The target is the cobalt (Co2+) ABC superfamily ATP binding cassette transporter, ABC protein, from Treponema.

Target sequence: MSADVAADTAVESCAGPLLELVNVSKSFERDCEVLHSVSFRVFPGDCVVLAGANGSGKTVLMNILAGLEPPSSGRVYMARGTTVGLAFQNADTQILGETVFEDCAFGPLQWGYSRAEIDARTNSALAAVSLLDRRDHYARALSGGEKRRLTVAGVLALDAKVVILDEPFANLDYPSVRQVVQLIISLKHAGKTLVIIAHEVEKILAAATRLCILSKGVISYDGTPQDALDSKIFSCYGLRDPLHCPRTLSDLLWT

Starting minibinder sequence: HSEKREWQVSENVKATLQGNRIVFEFSGDDDETWRDILKEVEKEFGVREAEFDGDKRTLDIELKQ

Predicted complex (target, then binder):
Amino acid sequence: MSADVAADTAVESCAGPLLELVNVSKSFERDCEVLHSVSFRVFPGDCVVLAGANGSGKTVLMNILAGLEPPSSGRVYMARGTTVGLAFQNADTQILGETVFEDCAFGPLQWGYSRAEIDARTNSALAAVSLLDRRDHYARALSGGEKRRLTVAGVLALDAKVVILDEPFANLDYPSVRQVVQLIISLKHAGKTLVIIAHEVEKILAAATRLCILSKGVISYDGTPQDALDSKIFSCYGLRDPLHCPRTLSDLLWT
Amino acid sequence: HSEKREWQVSENVKATLQGNRIVFEFSGDDDETWRDILKEVEKEFGVREAEFDGDKRTLDIELKQ
């Protein structure tokens, strides 16, 4: 990175990006490139909805942002000791502890914190997701929505600076969706940096500071949610317009 | 001029320290360990910034003083 570029960035922003991808491509097999020279920045306090239809590459991009996959080419930049935590869509694959407390404490325990620090971090994280009163319950007996919130607590217990939520509303009933929305809003207000992976955005778009649309391995939109709504761009990328207003029963047929 | 120090972290990972910069070079399929190395460097020394280059297969870290 040239000195002029670095100097310009520093002058324009006292708080540069926490994560930056510069021309990142990802291939898994011969002639199977999934991401095509993707550039993407995450700033402190962002609440980014990263949207895309299935097959857009959003899971691959998510994995690179979370450090689960390296890029095939391009660069991944991390500032200020940035840590990234990922709460997967399937919470059962991420739950490791017998009790709620033990599961949330797993990360701090593996990191080698003192017993007092483990207790403080775990209790604080469980309180943040409204699961402290269930700390002694079996983790696998939680509802799907509660399990989703437990995986977020595990991410918070390690003081992750960037929290990535993978399809956080998938397969949840309405009361559980509301609870997850409230959790996301509270994390945003607490100053967490959020990246939310979704193919249906209507449940959370109003809380987002940015919308980023990935289509066929490239970023096709990166801007405000309001501008995207005004420009009616969602159908161009295989996404349903969140402001679609059905007026008759037949309008509820997605044709 | 700061003295340059080099060492083998593992069979496939070489580290070079000069001044407040440390560069890890990956010669095998150890790309997935770069985030773990970064976490350890942050824990022990503090990190001002870091960059992984997929073409060069390097993790370049600027340390806090």

All structures and changes in binding described here are computational predictions, and none has been checked by measurement.

The first step makes the substitution p.Glu51Tyr in the binder's fourth strand, and predicted binding stays about the same. Glu51 forms a salt bridge with target Arg75, whereas tyrosine hydrogen-bonds to that arginine and packs against both it and target Tyr77. Several contacts shift elsewhere too, and the gains and losses seem to cancel. The starting design remains the parent, the best design so far on which each step builds.

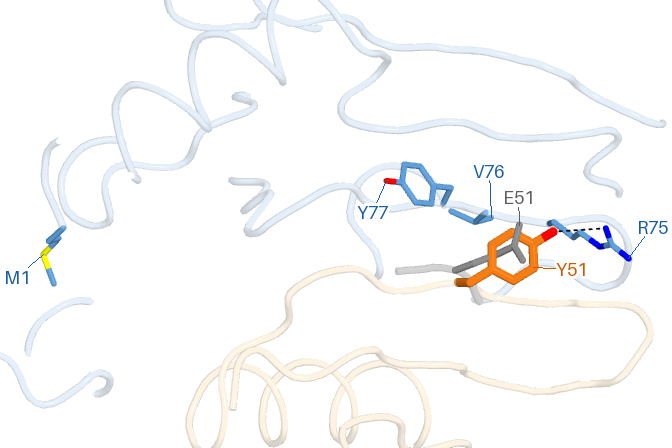
The p.Glu51Tyr site, with the old side chain in gray, the new one in orange and target residues, including Arg75 and Tyr77, in blue. Dashes in these pictures mark polar contacts in a single prediction; a bond that most other predictions lack is treated as absent in the text.

Next, p.Arg35Lys in the binder's first helix leaves the modelled interface about as good as before. Arg35 hydrogen-bonds to the backbone of target Ala66 and rests against target Gly67. Lysine does both and also reaches the backbone of target Val84, suggesting that either long, positive side chain can serve these backbone oxygens. The parent is kept.

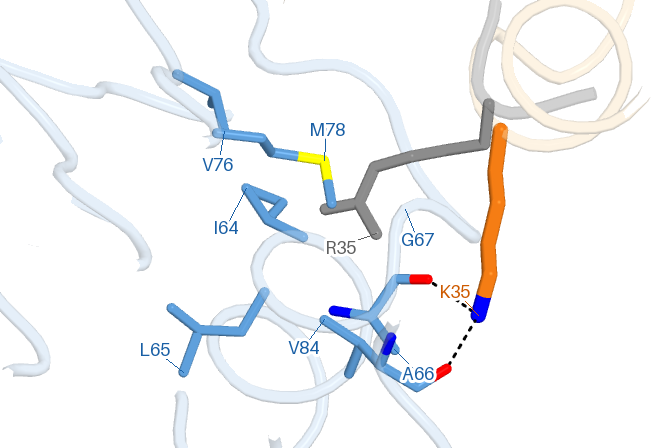
Binder p.Arg35Lys among target residues including Ala66, Gly67 and Val84.

Combining p.Ala50Ile, p.Phe52Asp and p.Asp55Ser is predicted to weaken binding. In the parent, Ala50 and Phe52 pair their backbones with target Met78 and Val76, the Phe52 ring lies against target Pro70 and Pro71, and Asp55 meets target Ser73 and Gly74. The variant cannot be placed reliably, so its contacts are unknown. A charge beside the nonpolar prolines is a plausible cause, though the substitutions cannot be separated. None is retained.

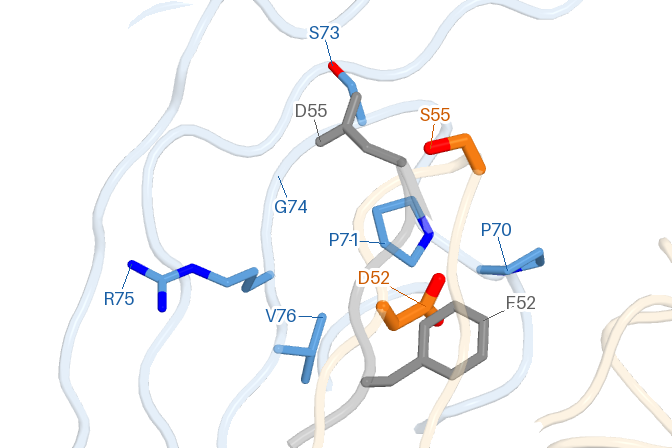
Binder p.Phe52Asp and p.Asp55Ser, laid onto the parent's pose near target Pro70, Pro71, Ser73 and Gly74.

With p.Trp34Tyr, in the first helix, the modelled interface improves greatly. Tryptophan packs against target Val76 and Met78, while tyrosine keeps Met78 and exchanges Val76 for Pro70. The smaller ring may fit this nonpolar patch more comfortably, although the exchange alone hardly explains so large a gain. This variant becomes the parent.

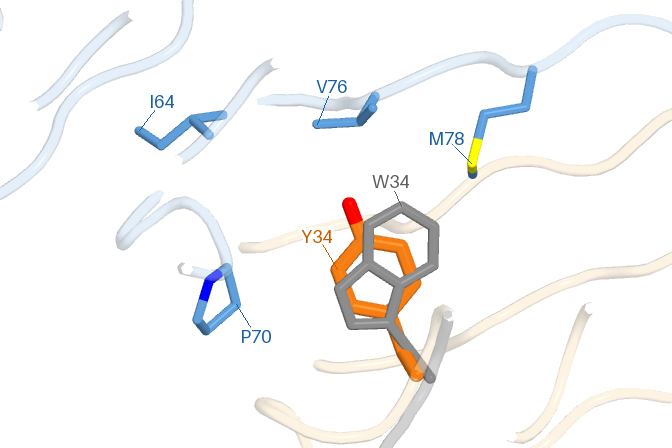
Binder p.Trp34Tyr beside target Ile64, Pro70, Val76 and Met78.

The next step brings p.Arg35Asn, p.Arg48Tyr and p.Gly54Val, and the modelled interface deteriorates sharply. The shorter Asn35 bonds to the target backbone at Gly67 instead of Leu65, arginine's partner in this parent, and no longer reaches target Met78. Tyr48 adds contacts with target Arg80 and Gly81, as Val54 does with target Pro71, Ser72 and Ser73. Yet binder Tyr34, Phe52 and Asp55 each lose some packing, so the new side chains may unseat their neighbors. The parent stands.

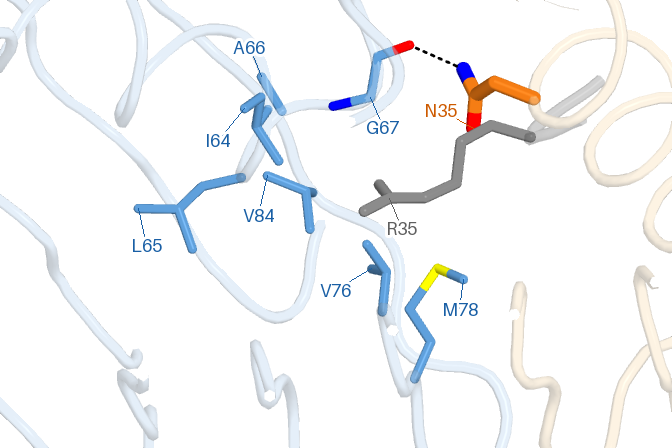
Binder p.Arg35Asn near target Leu65, Gly67 and Met78.

Together, p.Asp31Asn, p.Thr33Ser and p.Lys64Glu are predicted to strengthen binding. All lie in binder loops. Position 31 gives up its packing on target Pro70, and Ser33 only grazes target Gly67. At position 64, a lysine that brushes the like-charged target Arg80 becomes a glutamate that forms a salt bridge with it. That charge reversal is a plausible contributor, though untested alone, and binder Arg48 now sits close to the same positive residue. All three substitutions pass into the parent.

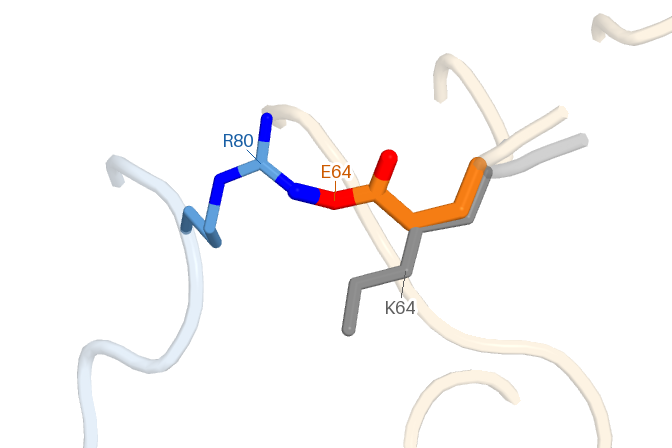
Binder p.Lys64Glu with target Arg80.

When p.Arg48Ser and p.Glu64Met follow, the modelled interface improves. Ser48 keeps the strand's backbone hydrogen bond to target Arg80 while removing the nearby positive charge, and Met64 replaces the salt bridge with packing against that arginine. Relief of repulsion may outweigh the lost ion pair. Elsewhere, binder Asn31 engages target Lys26 and Phe28 and binder Ser33 meets target Leu68, while binder Arg35 sheds some contacts. The pair is carried forward.

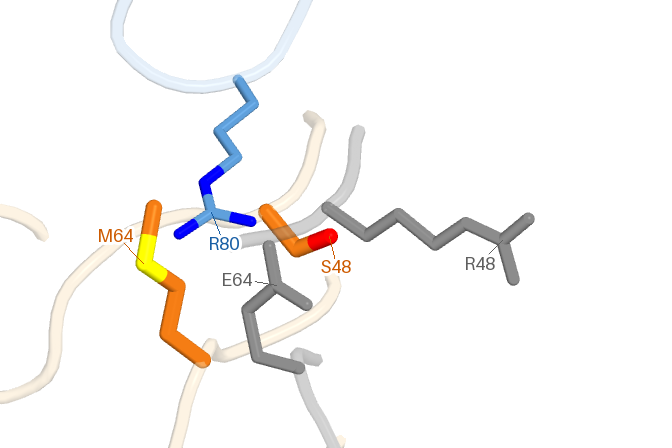
Binder p.Arg48Ser and p.Glu64Met around target Arg80.

A step with p.Glu32Pro, p.Arg35Tyr and p.Phe52Tyr is predicted to weaken binding. Tyr52 preserves phenylalanine's contacts, and position 32 loses only a glancing touch on target Pro70. Tyr35, however, lacks the hydrogen bonds that arginine makes to the target backbone at Ala66, Gly67 and Val84. That loss is a likely cause, although proline could also constrain the binder's loop. The parent is unchanged.

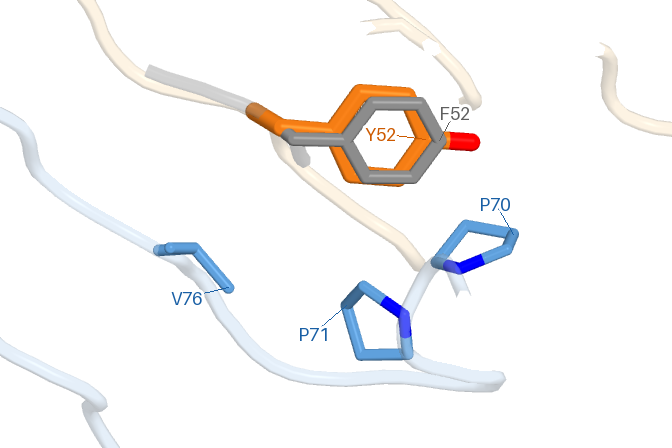
Binder p.Phe52Tyr beside target Pro70, Pro71 and Val76.

Under p.Glu32Met, p.Lys43Phe and p.Ala50Trp, the modelled interface deteriorates markedly. Met32 finds no stable partner. In the helix, Lys43 bonds to the backbone of target Gln110 and lies against target Trp111, whereas phenylalanine only skims that ring. Trp50 adds packing on target Val76, but binder Tyr34 loses target Met78, and binder Asn31 loses target Lys26 and Phe28. Crowding at position 50 and the missing lysine contacts could both contribute. The variant is set aside.

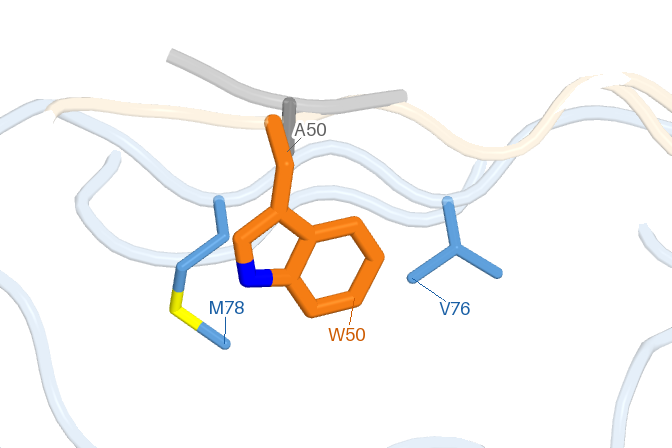
Binder p.Ala50Trp with target Val76 and Met78.

Pairing p.Glu42Tyr with p.Gly54Ala is predicted to weaken binding greatly. In the helix, Tyr42 retains glutamate's packing on target Trp111 and adds contacts with target Thr82 and Thr83. In the loop, Ala54 keeps the backbone bond to target Gly74 and gains packing on target Pro71 and Ser73. Meanwhile, binder Asn31 and Ser33 lose their hydrogen bonds to the target. Added bulk may shift the binder, so that local gains carry a cost elsewhere. Neither substitution is kept.

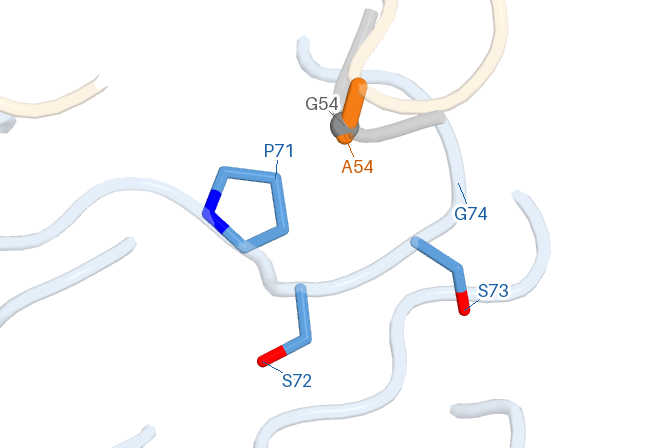
Binder p.Gly54Ala next to target Pro71, Ser72, Ser73 and Gly74.

The loop substitution p.Val47Glu makes little difference to predicted binding. Valine is only marginally in contact with target Arg80 and Gly81, while glutamate bonds through its backbone to Arg80 and packs on Gly81. Binder Ser48 switches its backbone bond from the former to the latter. This looks like a rearrangement without net benefit, and the parent stays.

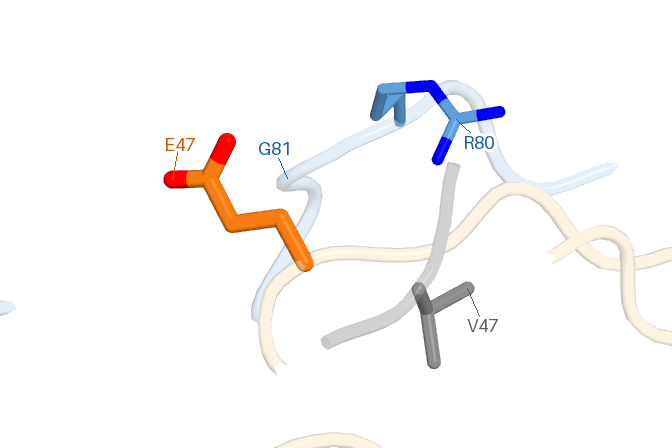
Binder p.Val47Glu near target Arg80 and Gly81.

On its own, p.Arg35Phe makes the modelled interface deteriorate severely. The ring packs against target Gly67 and Met78 but cannot replace arginine's hydrogen bonds to the backbone of target Ala66 and Val84. Binder Asn31 and Ser33 lose contacts as well. Read alongside the tolerated lysine and the steps containing asparagine or tyrosine, this suggests that position 35 needs a long, flexible, positive hydrogen-bond donor. The parent keeps arginine.

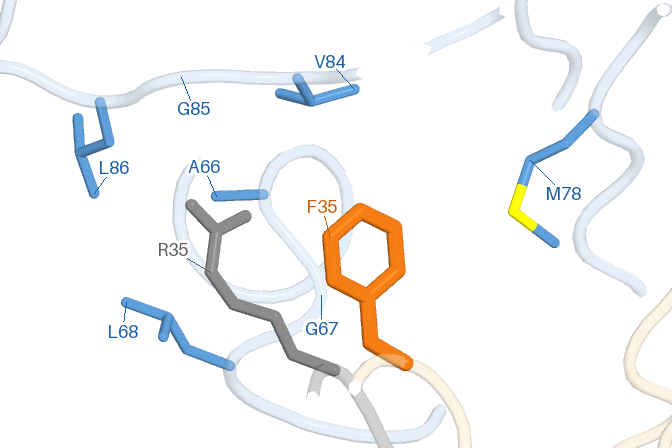
Binder p.Arg35Phe among target residues including Ala66, Gly67, Met78 and Val84.

With p.Val47Gln, the modelled interface holds level. Like glutamate, glutamine replaces valine's faint contacts with a backbone bond to target Arg80 and packing on target Gly81, while binder Ser48 loses its own bond to Arg80. Nonpolar, charged and neutral polar residues fare alike, so this side chain seems to matter little. Valine remains in the parent.

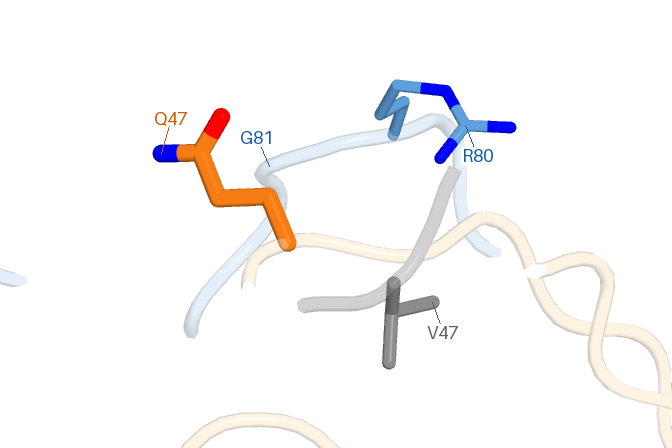
Binder p.Val47Gln beside target Arg80 and Gly81.

Introducing p.Glu42Asp, p.Phe52Leu and p.Gly54Leu is predicted to weaken binding substantially. In the parent, Glu42 rests on target Trp111, Phe52 covers target Pro70 and Pro71, and Gly54 bonds to target Gly74. No dependable binding arrangement emerges for the variant. Losing the aromatic ring or crowding the glycine site could be responsible, but there are no new contacts to judge by. The parent is retained.

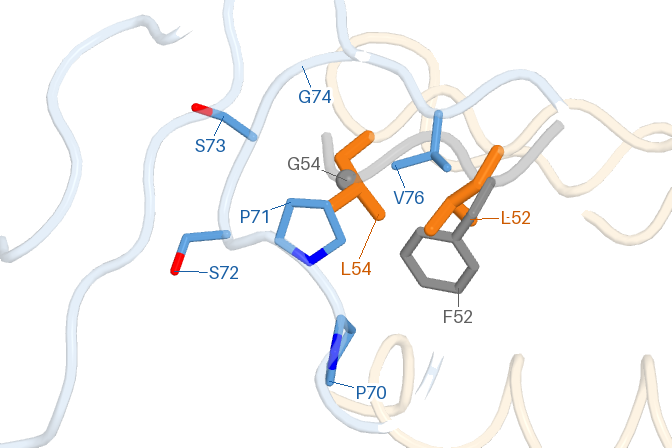
Binder p.Phe52Leu and p.Gly54Leu with target Pro70 through Gly74 and Val76.

The next step applies p.Ala50Ile alone, and the modelled interface deteriorates. Isoleucine preserves the backbone bond to target Met78 but, despite its size, loses alanine's packing on that residue. The binder's helix picks up contacts along target Gly67 to Glu69, while binder Asn31 and Ser33 lose hydrogen bonds. A branched side chain probably fits poorly here and changes how the binder sits. Alanine stays.

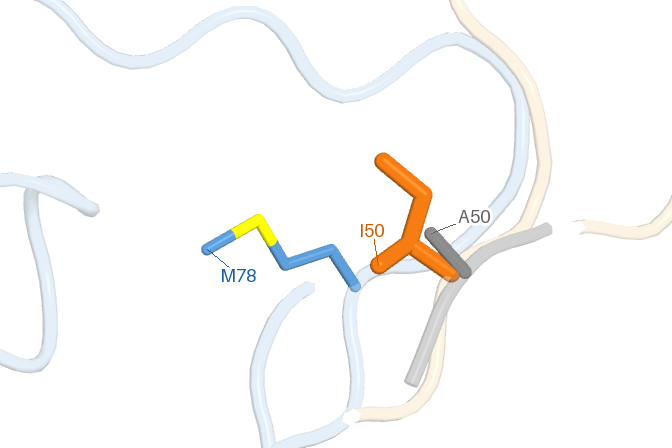
Binder p.Ala50Ile with target Met78.

For p.Lys43Ile, p.Glu49Arg and p.Phe52Gly together, the prediction is much weaker binding. The parent uses Lys43 against target Gln110 and Trp111, Glu49 against target Tyr77, and Phe52 against the target's proline pair. The variant's position on the target is too uncertain to assign contacts. Glycine removes the ring and may loosen the strand, although either accompanying substitution could add to the damage. None is adopted.

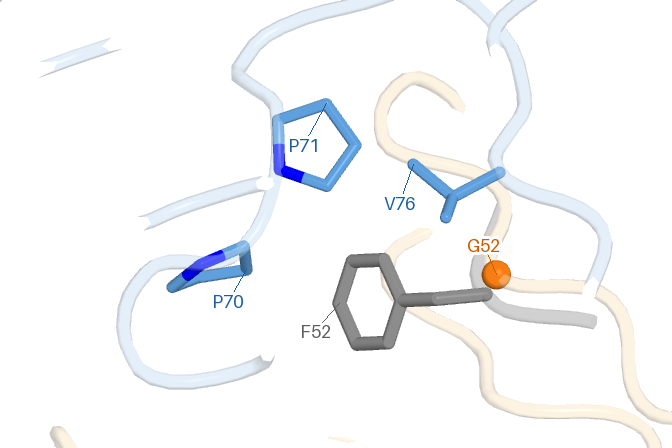
Binder p.Phe52Gly near target Pro70, Pro71 and Val76.

The best design overall is the parent formed in the seventh step. Relative to the start it carries p.Asp31Asn, p.Thr33Ser, p.Trp34Tyr, p.Arg48Ser and p.Lys64Met. Its interface is modelled with confidence, and its predicted binding is far stronger.

Final sequence: HSEKREWQVSENVKATLQGNRIVFEFSGDDNESYRDILKEVEKEFGVSEAEFDGDKRTLDIELMQ

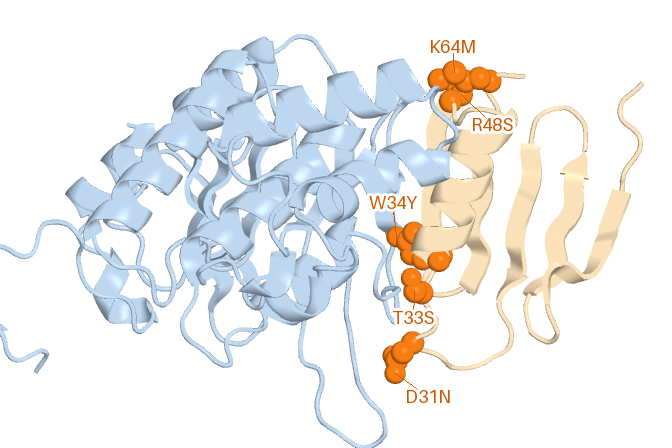
The whole final complex, with the target in pale blue, the binder in pale orange and side chains that differ from the start as orange spheres.

For this target, the predictions favor a binder that pairs the backbone of positions 48, 50, 52 and 54 with target Arg80, Met78, Val76 and Gly74. Along that stretch they prefer a small alanine at 50 and, on the evidence of combined substitutions only, an aromatic ring at 52 against target Pro70 and Pro71, and glycine at 54. In the binder's helix, they favor tyrosine over tryptophan at 34, and arginine or lysine at 35 to bond with the target backbone.

Other preferences also rest on grouped substitutions: binder Ser48 and Met64 as uncharged neighbors of target Arg80, binder Asn31 and Ser33 near target Lys26, Phe28 and Leu68, and binder Glu42 and Lys43 against target Trp111. Binder positions 47 and 51 tolerate the alternatives tried. The predictions argue against an aromatic residue at 35, added bulk at 50 or 54, and removal of the ring at 52, and they give little reward to new packing that comes at the expense of existing hydrogen bonds.